# Design review: an antibody Fv against a Staphylococcus aureus FeoA protein

The starting design is an antibody Fv docked against a FeoA family protein from Staphylococcus aureus.

Target sequence: HGGVIPRNNEYKEKYITTILNYEPGDIVTIKRVRDNTDLLIYLSSKDISIGNEVEILSKDEMNKVIIINRNDYVIIVSYENAINMFAEK

Starting design: VH: EVQLVESGGGLVQPGRSLTLSCGASGFPFGNYKMHWVRQAPGKGLEWVSGISSGGGYKGYADSVKGRFIISRDNAKNSLYLHMRSLTAEDTALYYCAKFVGPSRRRKPRKTYWGQGTLVTVSS VL: QSVLTQPPSVSAAPGQKVAISCSGSTSNGIKLGESWYQQFPGTAPKLLLYDVNKRASGIPDRFSGSKSGTSATLGITGLQTGDEAVYFCSTLEVNSQAILFGGGTKLTVL

Modelled complex:
């Protein structure tokens, strides 16, 4: 109807697993960062890009942060930001 | 079989510059974060600087920030410390080091130190 | 400023035991991977323990580590005159990526 073909990217984004859904010891590949310019700038300043592998080191429920590792560079990510970082094994 | 060999130390006057080098062998150097640690005579250990495996992140102790620059050349398995504006407080034995990293999956879980190169800053 | 505090010296007789404390405070840093090093005069430090209580290769089990609250502890039992050295604790301060070292503890075996 309407003659507009839906874009395939919109239908492919059923991916909902964030880095918070993984456990310490898991290695995951960052697939998507939800539209958030400050988060993208922060990740880039820490040498993290889409397509990179990271290791989940720990979750700190008291401080609401997840600690991840890329190539022996350790990064603290708030839960607020982590829910915008989608990844898969 | 793992070796870290520092060089480039010596006696220099205050205000001058010096570049330290560290040659690495016996491990996949390019896969690891590397560090400079110094020890003044009769004193404790002081971390000076660190650099990520790809060189994308560099960290410095407050005492050297703005004066020292760490770098690496992974093709040559080499680590460098470019030191400017040296003072007597920089007098120390400088170690090149690899520490046990935070990764639970990357092996071996070992620390490597060189023998150190002595920098003496004196009038 | 972030610091790791150790007693400057401890002493005990051969065959006895000793504990060396390492306590840290930091205004805003997360610390990972407490380690202990042994250093004899004129040599590079040698790793004893990593990740609080894991012994490095070749380290006998009379060297042990623990952590309680904000303090880590190196325990040495069955002291030998060859254990006389300076002992350093260390940790990774995550925000700065710095390796923090304690000031070192001189162990004397009388």
């Amino acid at each position: 109807h309407g003659g507009v073909i839906p874009r395939n990217n919109e239908y492919k984004e059923k991916y909902i697993t964030t880095i918070l859904n993984y456990e310490p010891g898991d290695i995951v590949t960052i697939k998507r960062v939800r539209d958030n310019t400050d988060l993208l700038i922060y990740l880039s300043s820490k040498d993290i890009s889409i397509g990179n592998e990271v290791e989940i080191l720990s979750k700190d429920e008291m401080n609401k942060v997840i600690i991840i590792n890329r190539n022996d560079y350790v990064i603290i990510v708030s839960y607020e930001n982590a829910i915008n970082m989608f990844a898969e094994k | 079989e793992v070796q870290l060999v520092e060089s480039g130390g010596g006696l220099v006057q205050p205000g001058r510059s010096l570049t330290l080098s560290c040659g690495a062998s016996g491990f996949p150097f390019g896969n690891y974060k590397m560090h400079w640690v110094r020890q003044a005579p009769g004193k404790g250990l002081e971390w000076v600087s660190g650099i990520s495996s790809g060189g994308g992140y560099k960290g410095y102790a407050d005492s050297v920030k703005g004066r020292f620059i760490i770098s690496r050349d992974n093709a040559k398995n080499s680590l460098y410390l470019h030191m400017r504006s040296l003072t007597a407080e920089d007098t120390a034995l400088y170690y090149c080091a690899k520490f046990v990293g935070p990764s639970r999956r990357r092996k071996p879980r070992k620390t490597y130190w060189g023998q150190g190169t002595l920098v003496t800053v004196s009038s | 400023q972030s610091v790791l505090t150790q007693p400057p010296s401890v002493s005990a007789a051969p065959g006895q035991k000793v504990a060396i404390s390492c306590s840290g405070s930091t205004s805003n840093g997360i610390k990972l991977g407490e380690s202990w090093y042994q250093q004899f005069p004129g040599t590079a430090p040698k790793l004893l323990l990593y990740d609080v209580n894991k012994r490095a290769s070749g380290i006998p089990d009379r060297f042990s580590g623990s952590k309680s609250g904000t303090s880590a502890t190196l325990g040495i039992t069955g002291l030998q005159t060859g254990d006389e050295a300076v002992y350093f604790c260390s940790t990774l301060e995550v925000n700065s990526q710095a390796i923090l070292f304690g000031g070192g503890t001189k162990l004397t075996v009388l």

Numbering runs sequentially along each chain, without an antibody numbering scheme. All structures and binding outcomes here are computed, and none has been measured.

Heavy CDR-H3 lies across target strands, hydrogen bonding to target Gly25, Glu55 and Leu57. Light Ile30, Leu92 and Val94 cover a hydrophobic patch of target Ile67, Val74 and Ile76, while heavy Tyr57 and light Gln97 meet target Tyr73. Each step edits the baseline, the best design so far.

## Step 1: heavy Ser53 to Pro

If the binder is given Pro in place of heavy Ser53, it is predicted to bind better. In CDR-H2, Ser only grazes target Asn71, whereas the Pro ring rests against target Arg70 and Tyr73. Heavy Asn31 and Tyr32 gain contact with target Asn71, and heavy Lys33 replaces Tyr57 against target Tyr73. The rigid ring may help seat both loops. Pro53 joins the baseline.

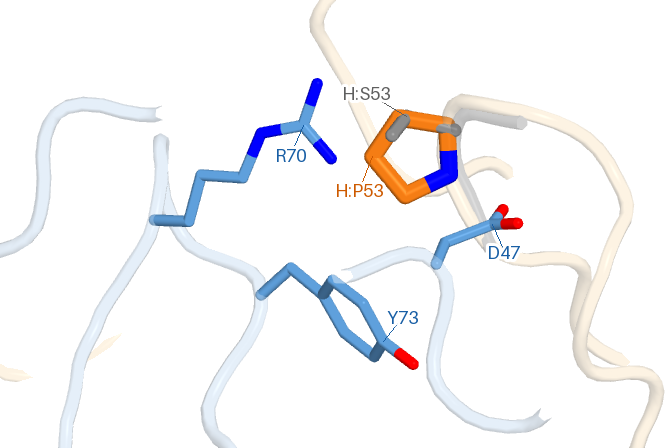
Heavy Ser53 to Pro near target Asp47, Arg70 and Tyr73, with the old binder overlaid on the new pose, the old side chain gray, the new orange and the target blue. The close-ups each come from a single predicted structure, whose polar contacts are dashed; the text counts only contacts that most of the models share.

## Step 2: heavy Gly55 to Pro

Basically, heavy Gly55 to Pro pushes predicted binding downward. The Gly backbone hydrogen bonds to target Asp47, but Pro has no amide hydrogen to donate and makes no lasting contact. That probably explains the drop, along with heavy Ser52 losing its packing against target Asp47 and CDR-H1 releasing target Asn71. Gly55 stays.

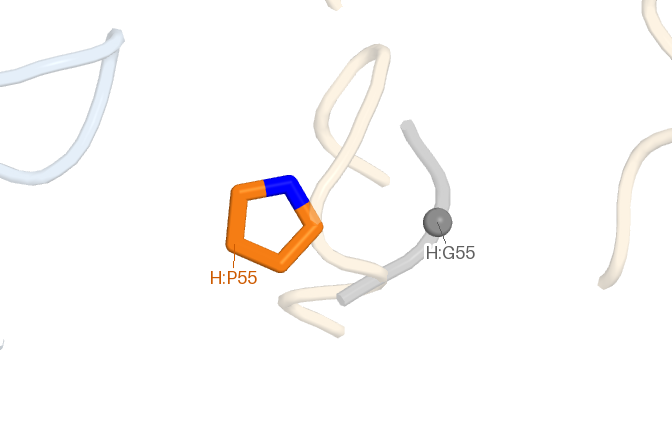
Heavy Gly55 to Pro, with the old binder overlaid on the new pose and no target residue near enough to draw.

## Step 3: heavy Tyr57 to Val

Heavy Tyr57 to Val probably leaves the binder gripping more tightly, as modelled. The Tyr now only brushes target Ser45 and Tyr73, while Val settles against Lys46 in a target helix. A compact side chain seems to fit better here. Val57 is carried forward.

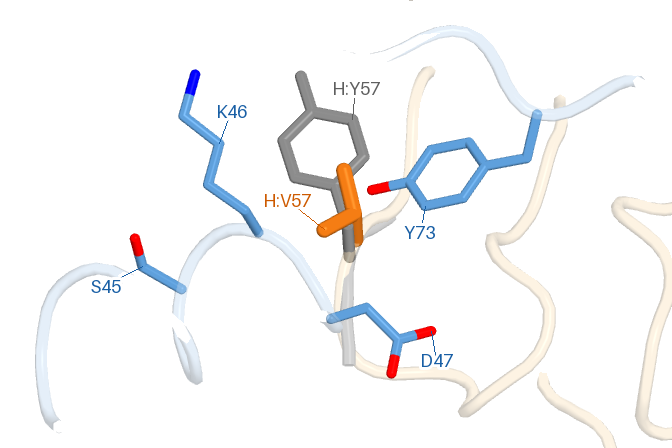
Heavy Tyr57 to Val beside target Ser45, Lys46, Asp47 and Tyr73.

## Step 4: light Lys31 to Leu

With light Lys31 changed to Leu, the binder is expected to bind better. Neither side chain at this CDR-L1 position touches the target consistently, so the contacts do not explain the gain. Leu31 enters the baseline.

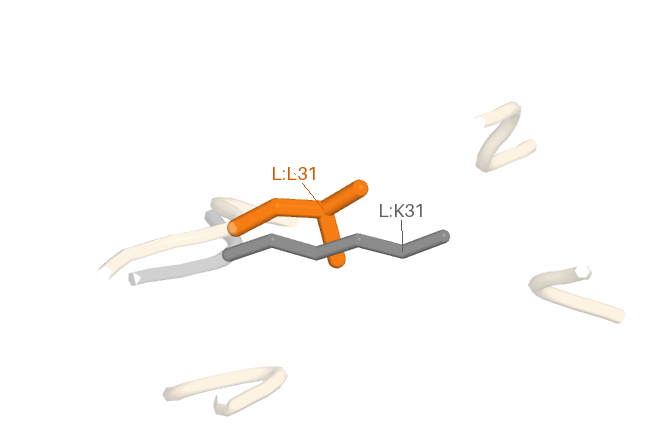
Light Lys31 to Leu, with no target residue near enough to draw.

## Step 5: heavy Ser52 to Tyr

Heavy Ser52 to Tyr pushes predicted binding sharply downward. Ser hydrogen bonds to target Asp47 and nestles between it and target Tyr73. The new ring keeps that Tyr73 contact and bonds to the target Val74 backbone, but gives up Asp47. Heavy Val57, heavy Pro102 and light Val94 also lose contacts, suggesting that the bulk displaces its neighbours. Ser52 stays.

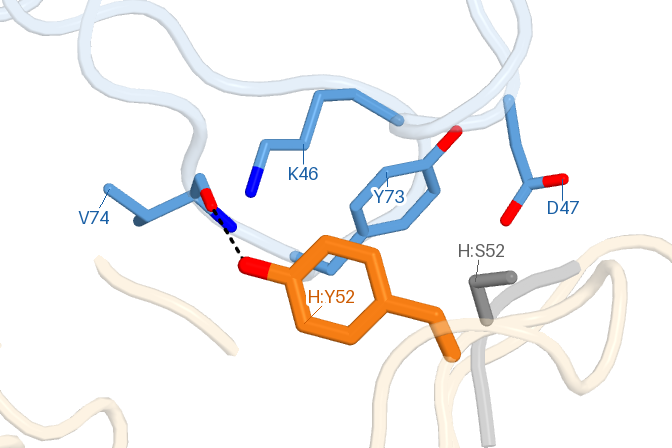
Heavy Ser52 to Tyr among target Lys46, Asp47, Tyr73 and Val74.

## Step 6: heavy Arg104 to Asn

Heavy Arg104 to Asn leaves predicted binding about as tight. Asn keeps the backbone hydrogen bond to target Glu55 and the contact with target Gly25, trading target Pro24 and Leu57 for a side-chain bond to Glu55. The positive charge appears dispensable. The baseline is unchanged.

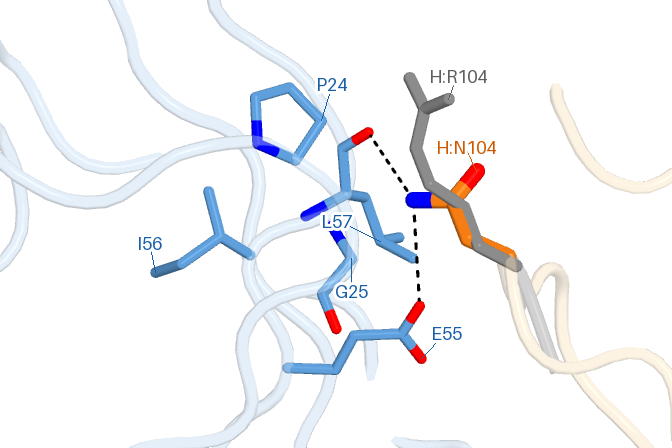
Heavy Arg104 to Asn near target Pro24, Gly25, Glu55 and Leu57.

## Step 7: heavy Gly101 to Ile

If heavy Gly101 becomes Ile, the binder is expected to bind far worse. The backbone hydrogen bond to target Asp72 survives, and Ile adds contact with target Asp72 and Val74. However, heavy Pro102 leaves target Val74, and light Ile30 and Leu32 leave target Ile67. The added side chain seems to wedge them off the hydrophobic patch. Gly101 stays.

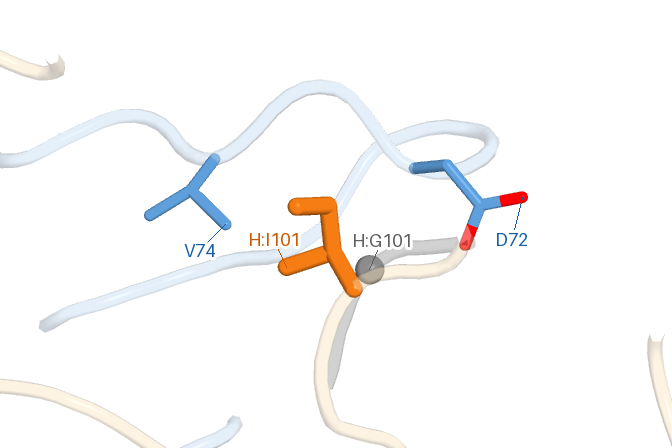
Heavy Gly101 to Ile beside target Asp72 and Val74.

## Step 8: heavy Ser52 to Arg

Basically, heavy Ser52 to Arg sends predicted binding steeply downward. Arg forms a salt bridge with target Asp47 and bonds to the target Ser45 backbone, but brings its charge close to target Lys46. As with Tyr, heavy Val57 loses target Lys46, so size is the likely shared problem, with repulsion perhaps adding to it. The edit is dropped.

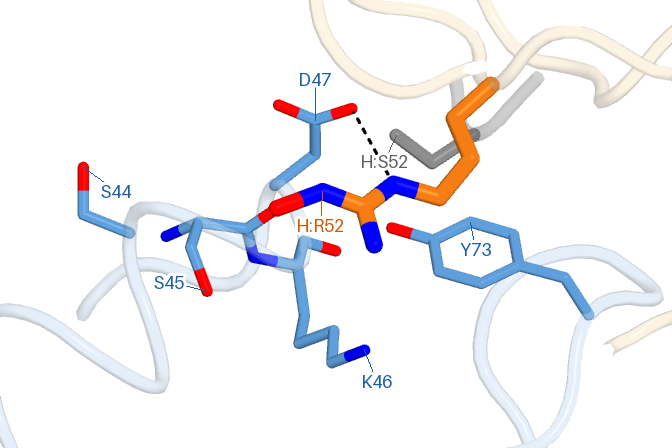
Heavy Ser52 to Arg among target Ser45, Lys46, Asp47 and Tyr73.

## Step 9: light Gln97 to Trp

Light Gln97 to Trp leaves the modelled grip much looser. Both CDR-L3 side chains lie against target Tyr73, but only Gln hydrogen bonds to the target Val74 backbone. A new salt bridge from heavy Arg105 to target Glu53 does not compensate, which suggests the lost bond matters. Gln97 stays.

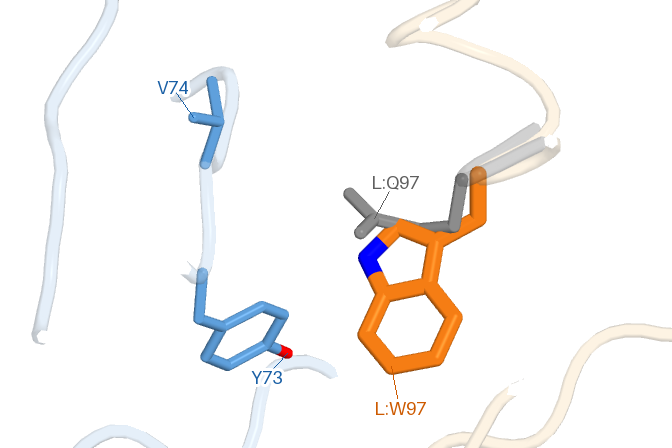
Light Gln97 to Trp beside target Tyr73 and Val74.

## Step 10: heavy Gly101 to Lys and Ser103 to Asn

Given heavy Gly101 to Lys and heavy Ser103 to Asn together, the binder is predicted to bind far worse. Lys lies against target Asn69, Asp72 and Val74, and heavy Pro102 again loses target Val74. Asn touches target Glu55 without the hydrogen bond Ser makes, and heavy Arg104 releases target Pro24 and Leu57. Either edit could be responsible, and neither is kept.

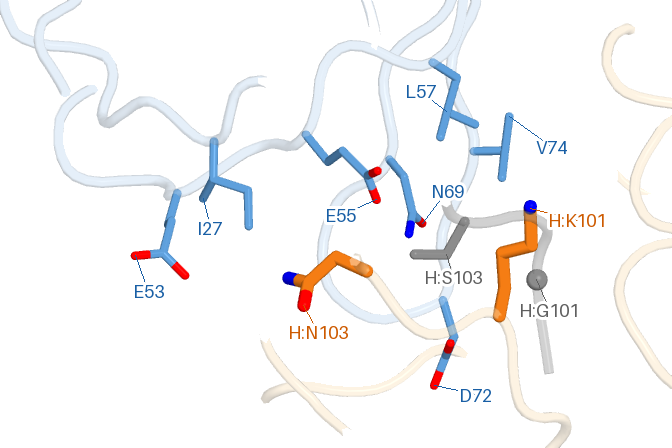
Heavy Gly101 to Lys and Ser103 to Asn near target Glu55, Asn69, Asp72 and Val74.

## Step 11: heavy Pro53 to Ser

Returning heavy Pro53 to Ser pushes predicted binding far downward. Ser hydrogen bonds to target Asn71 but gives up the ring's contact with target Tyr73. Heavy Tyr32, Lys33 and Ser52 also lose packing, supporting the idea that Pro organizes its surroundings. Pro53 stays.

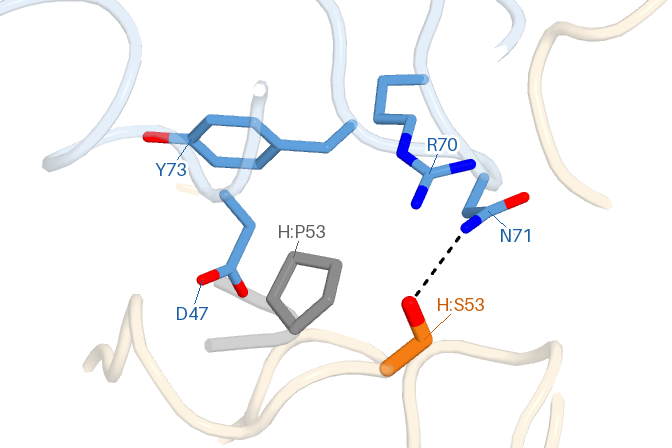
Heavy Pro53 to Ser near target Asp47, Arg70, Asn71 and Tyr73.

## Step 12: heavy Pro53 to Tyr

Heavy Pro53 to Tyr probably leaves the binder holding much less tightly, by prediction. Tyr reaches target Asp47 and Arg70 and bonds to the Asp47 backbone. As with Ser, though, both this position and heavy Lys33 lose target Tyr73, so Pro's shape seems to matter more than extra reach. The baseline stands.

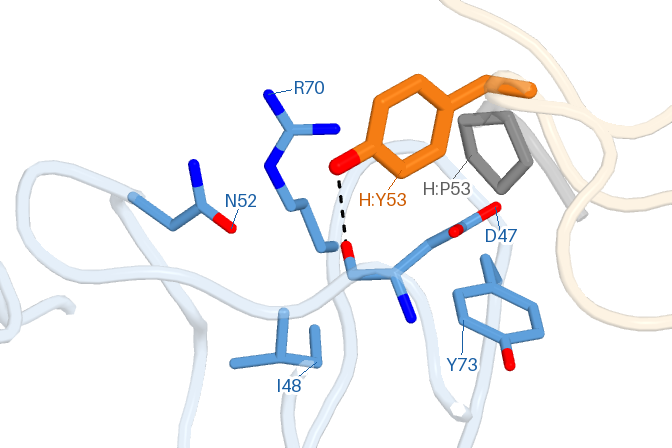
Heavy Pro53 to Tyr near target Asp47, Arg70 and Tyr73.

## Step 13: heavy Ser103 to Ile

If the binder takes Ile in place of heavy Ser103, it is expected to bind worse. Ser hydrogen bonds to target Glu55, while Ile only skims target Glu55, Leu57 and Asn69. Despite new contacts elsewhere in CDR-H3, losing the hydroxyl beside this carboxylate is the likely cost. Ser103 stays.

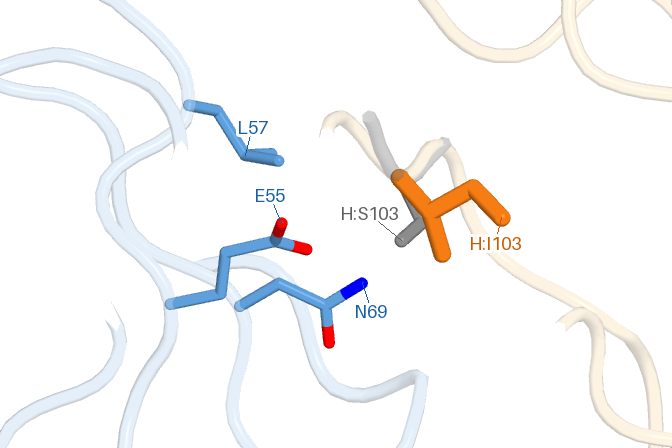
Heavy Ser103 to Ile near target Glu55, Leu57 and Asn69.

## Step 14: light Val94 to Leu

Basically, light Val94 to Leu moves predicted binding almost nowhere. Leu keeps target Val74 and Ile76 and extends to target Ile67. Meanwhile light Ile30 loses target Ile67 and light Gln97 loses target Tyr73, so gains and losses may cancel. Val94 stays.

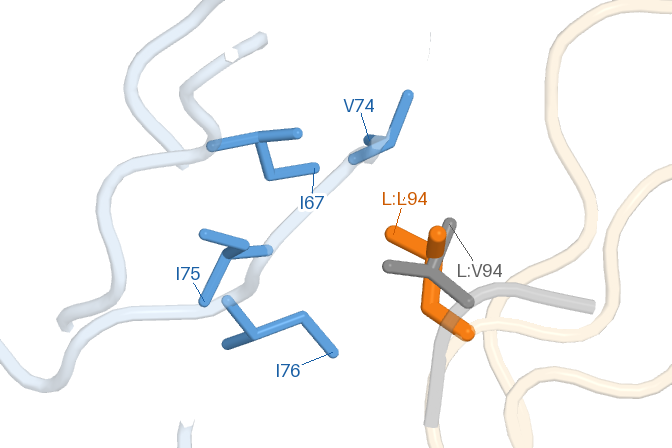
Light Val94 to Leu beside target Ile67, Val74 and Ile76.

## Step 15: heavy Gly56 to Leu and Arg104 to His

Together, heavy Gly56 to Leu and heavy Arg104 to His leave the binder with a tighter predicted hold. Leu rests against target Asp47, which Gly hardly reaches. His retains Arg's contacts, including the hydrogen bonds to target Glu55 and Leu57, and also lies closely against both residues. Added packing plausibly helps, but neither edit is tested alone. Both join the baseline.

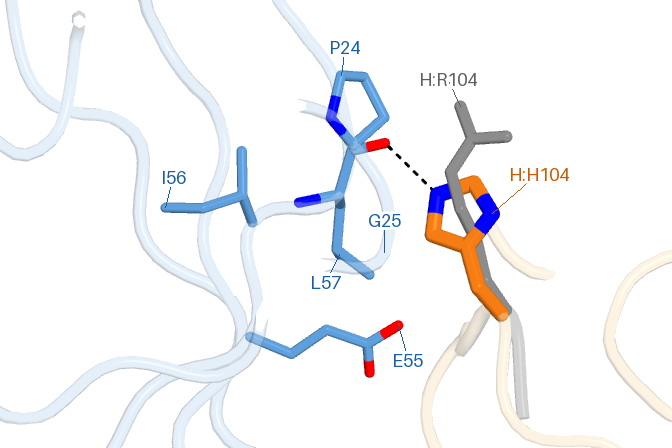
Heavy Arg104 to His near target Pro24, Gly25, Glu55 and Leu57.

## Step 16: heavy Tyr32 to Ala and Arg109 to Lys

With heavy Tyr32 changed to Ala and heavy Arg109 to Lys, the binder is expected to bind much the same. Ala loses most of the ring's contact with target Asn71, while Lys preserves the salt bridge to target Asp72. Heavy Lys98 gains a bridge to the same Asp, possibly offsetting the loss. Neither edit is kept.

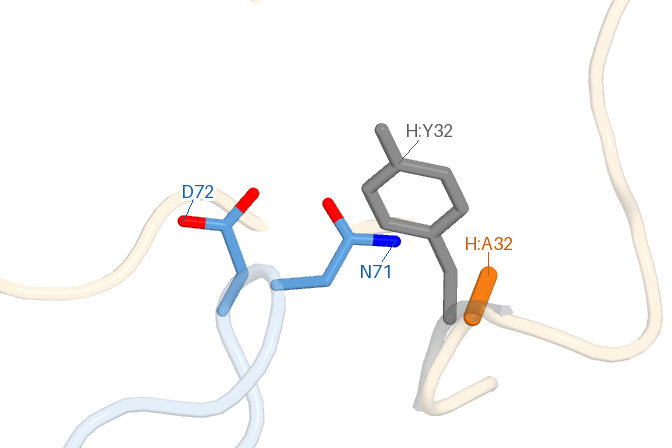
Heavy Tyr32 to Ala near target Asn71 and Asp72.

## The resulting design

The best design comes from step 15 and carries heavy Pro53, Leu56, Val57 and His104 with light Leu31. It is predicted to bind far better than the start, and its interface is modelled with confidence.

Final design: VH: EVQLVESGGGLVQPGRSLTLSCGASGFPFGNYKMHWVRQAPGKGLEWVSGISPGGLVKGYADSVKGRFIISRDNAKNSLYLHMRSLTAEDTALYYCAKFVGPSHRRKPRKTYWGQGTLVTVSS VL: QSVLTQPPSVSAAPGQKVAISCSGSTSNGILLGESWYQQFPGTAPKLLLYDVNKRASGIPDRFSGSKSGTSATLGITGLQTGDEAVYFCSTLEVNSQAILFGGGTKLTVL

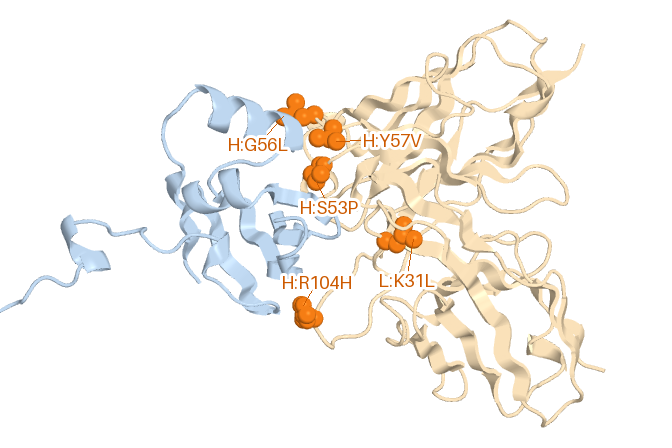
The whole final complex, with the target pale blue, the binder pale orange and side chains that differ from the start as orange spheres.

## What this target wants

Around target Lys46, Asp47 and Tyr73, the predictions favor a compact heavy CDR-H2: small, polar Ser52, rigid Pro53, Gly55 with its free backbone amide, and Val57.

In heavy CDR-H3, they favor Gly101 against target Asp72, leaving room for Pro102 on target Val74, and the Ser103 hydroxyl for target Glu55. Heavy position 104 keeps its backbone bond to target Glu55 as Arg, Asn or His, with His favored in combination with heavy Leu56. Heavy position 109 pairs with target Asp72 as either Arg or Lys.

On the light chain, they favor aliphatic side chains at 30, 32, 92 and 94 over target Ile67, Val74 and Ile76, with Gln97 bonding to the target Val74 backbone.

They disfavor bulk at heavy 52 and 101, Ser or Tyr at heavy 53, Pro at heavy 55, Ile at heavy 103 and Trp at light 97. On this surface, a new contact tends not to pay when it costs an existing hydrogen bond or displaces a neighbour.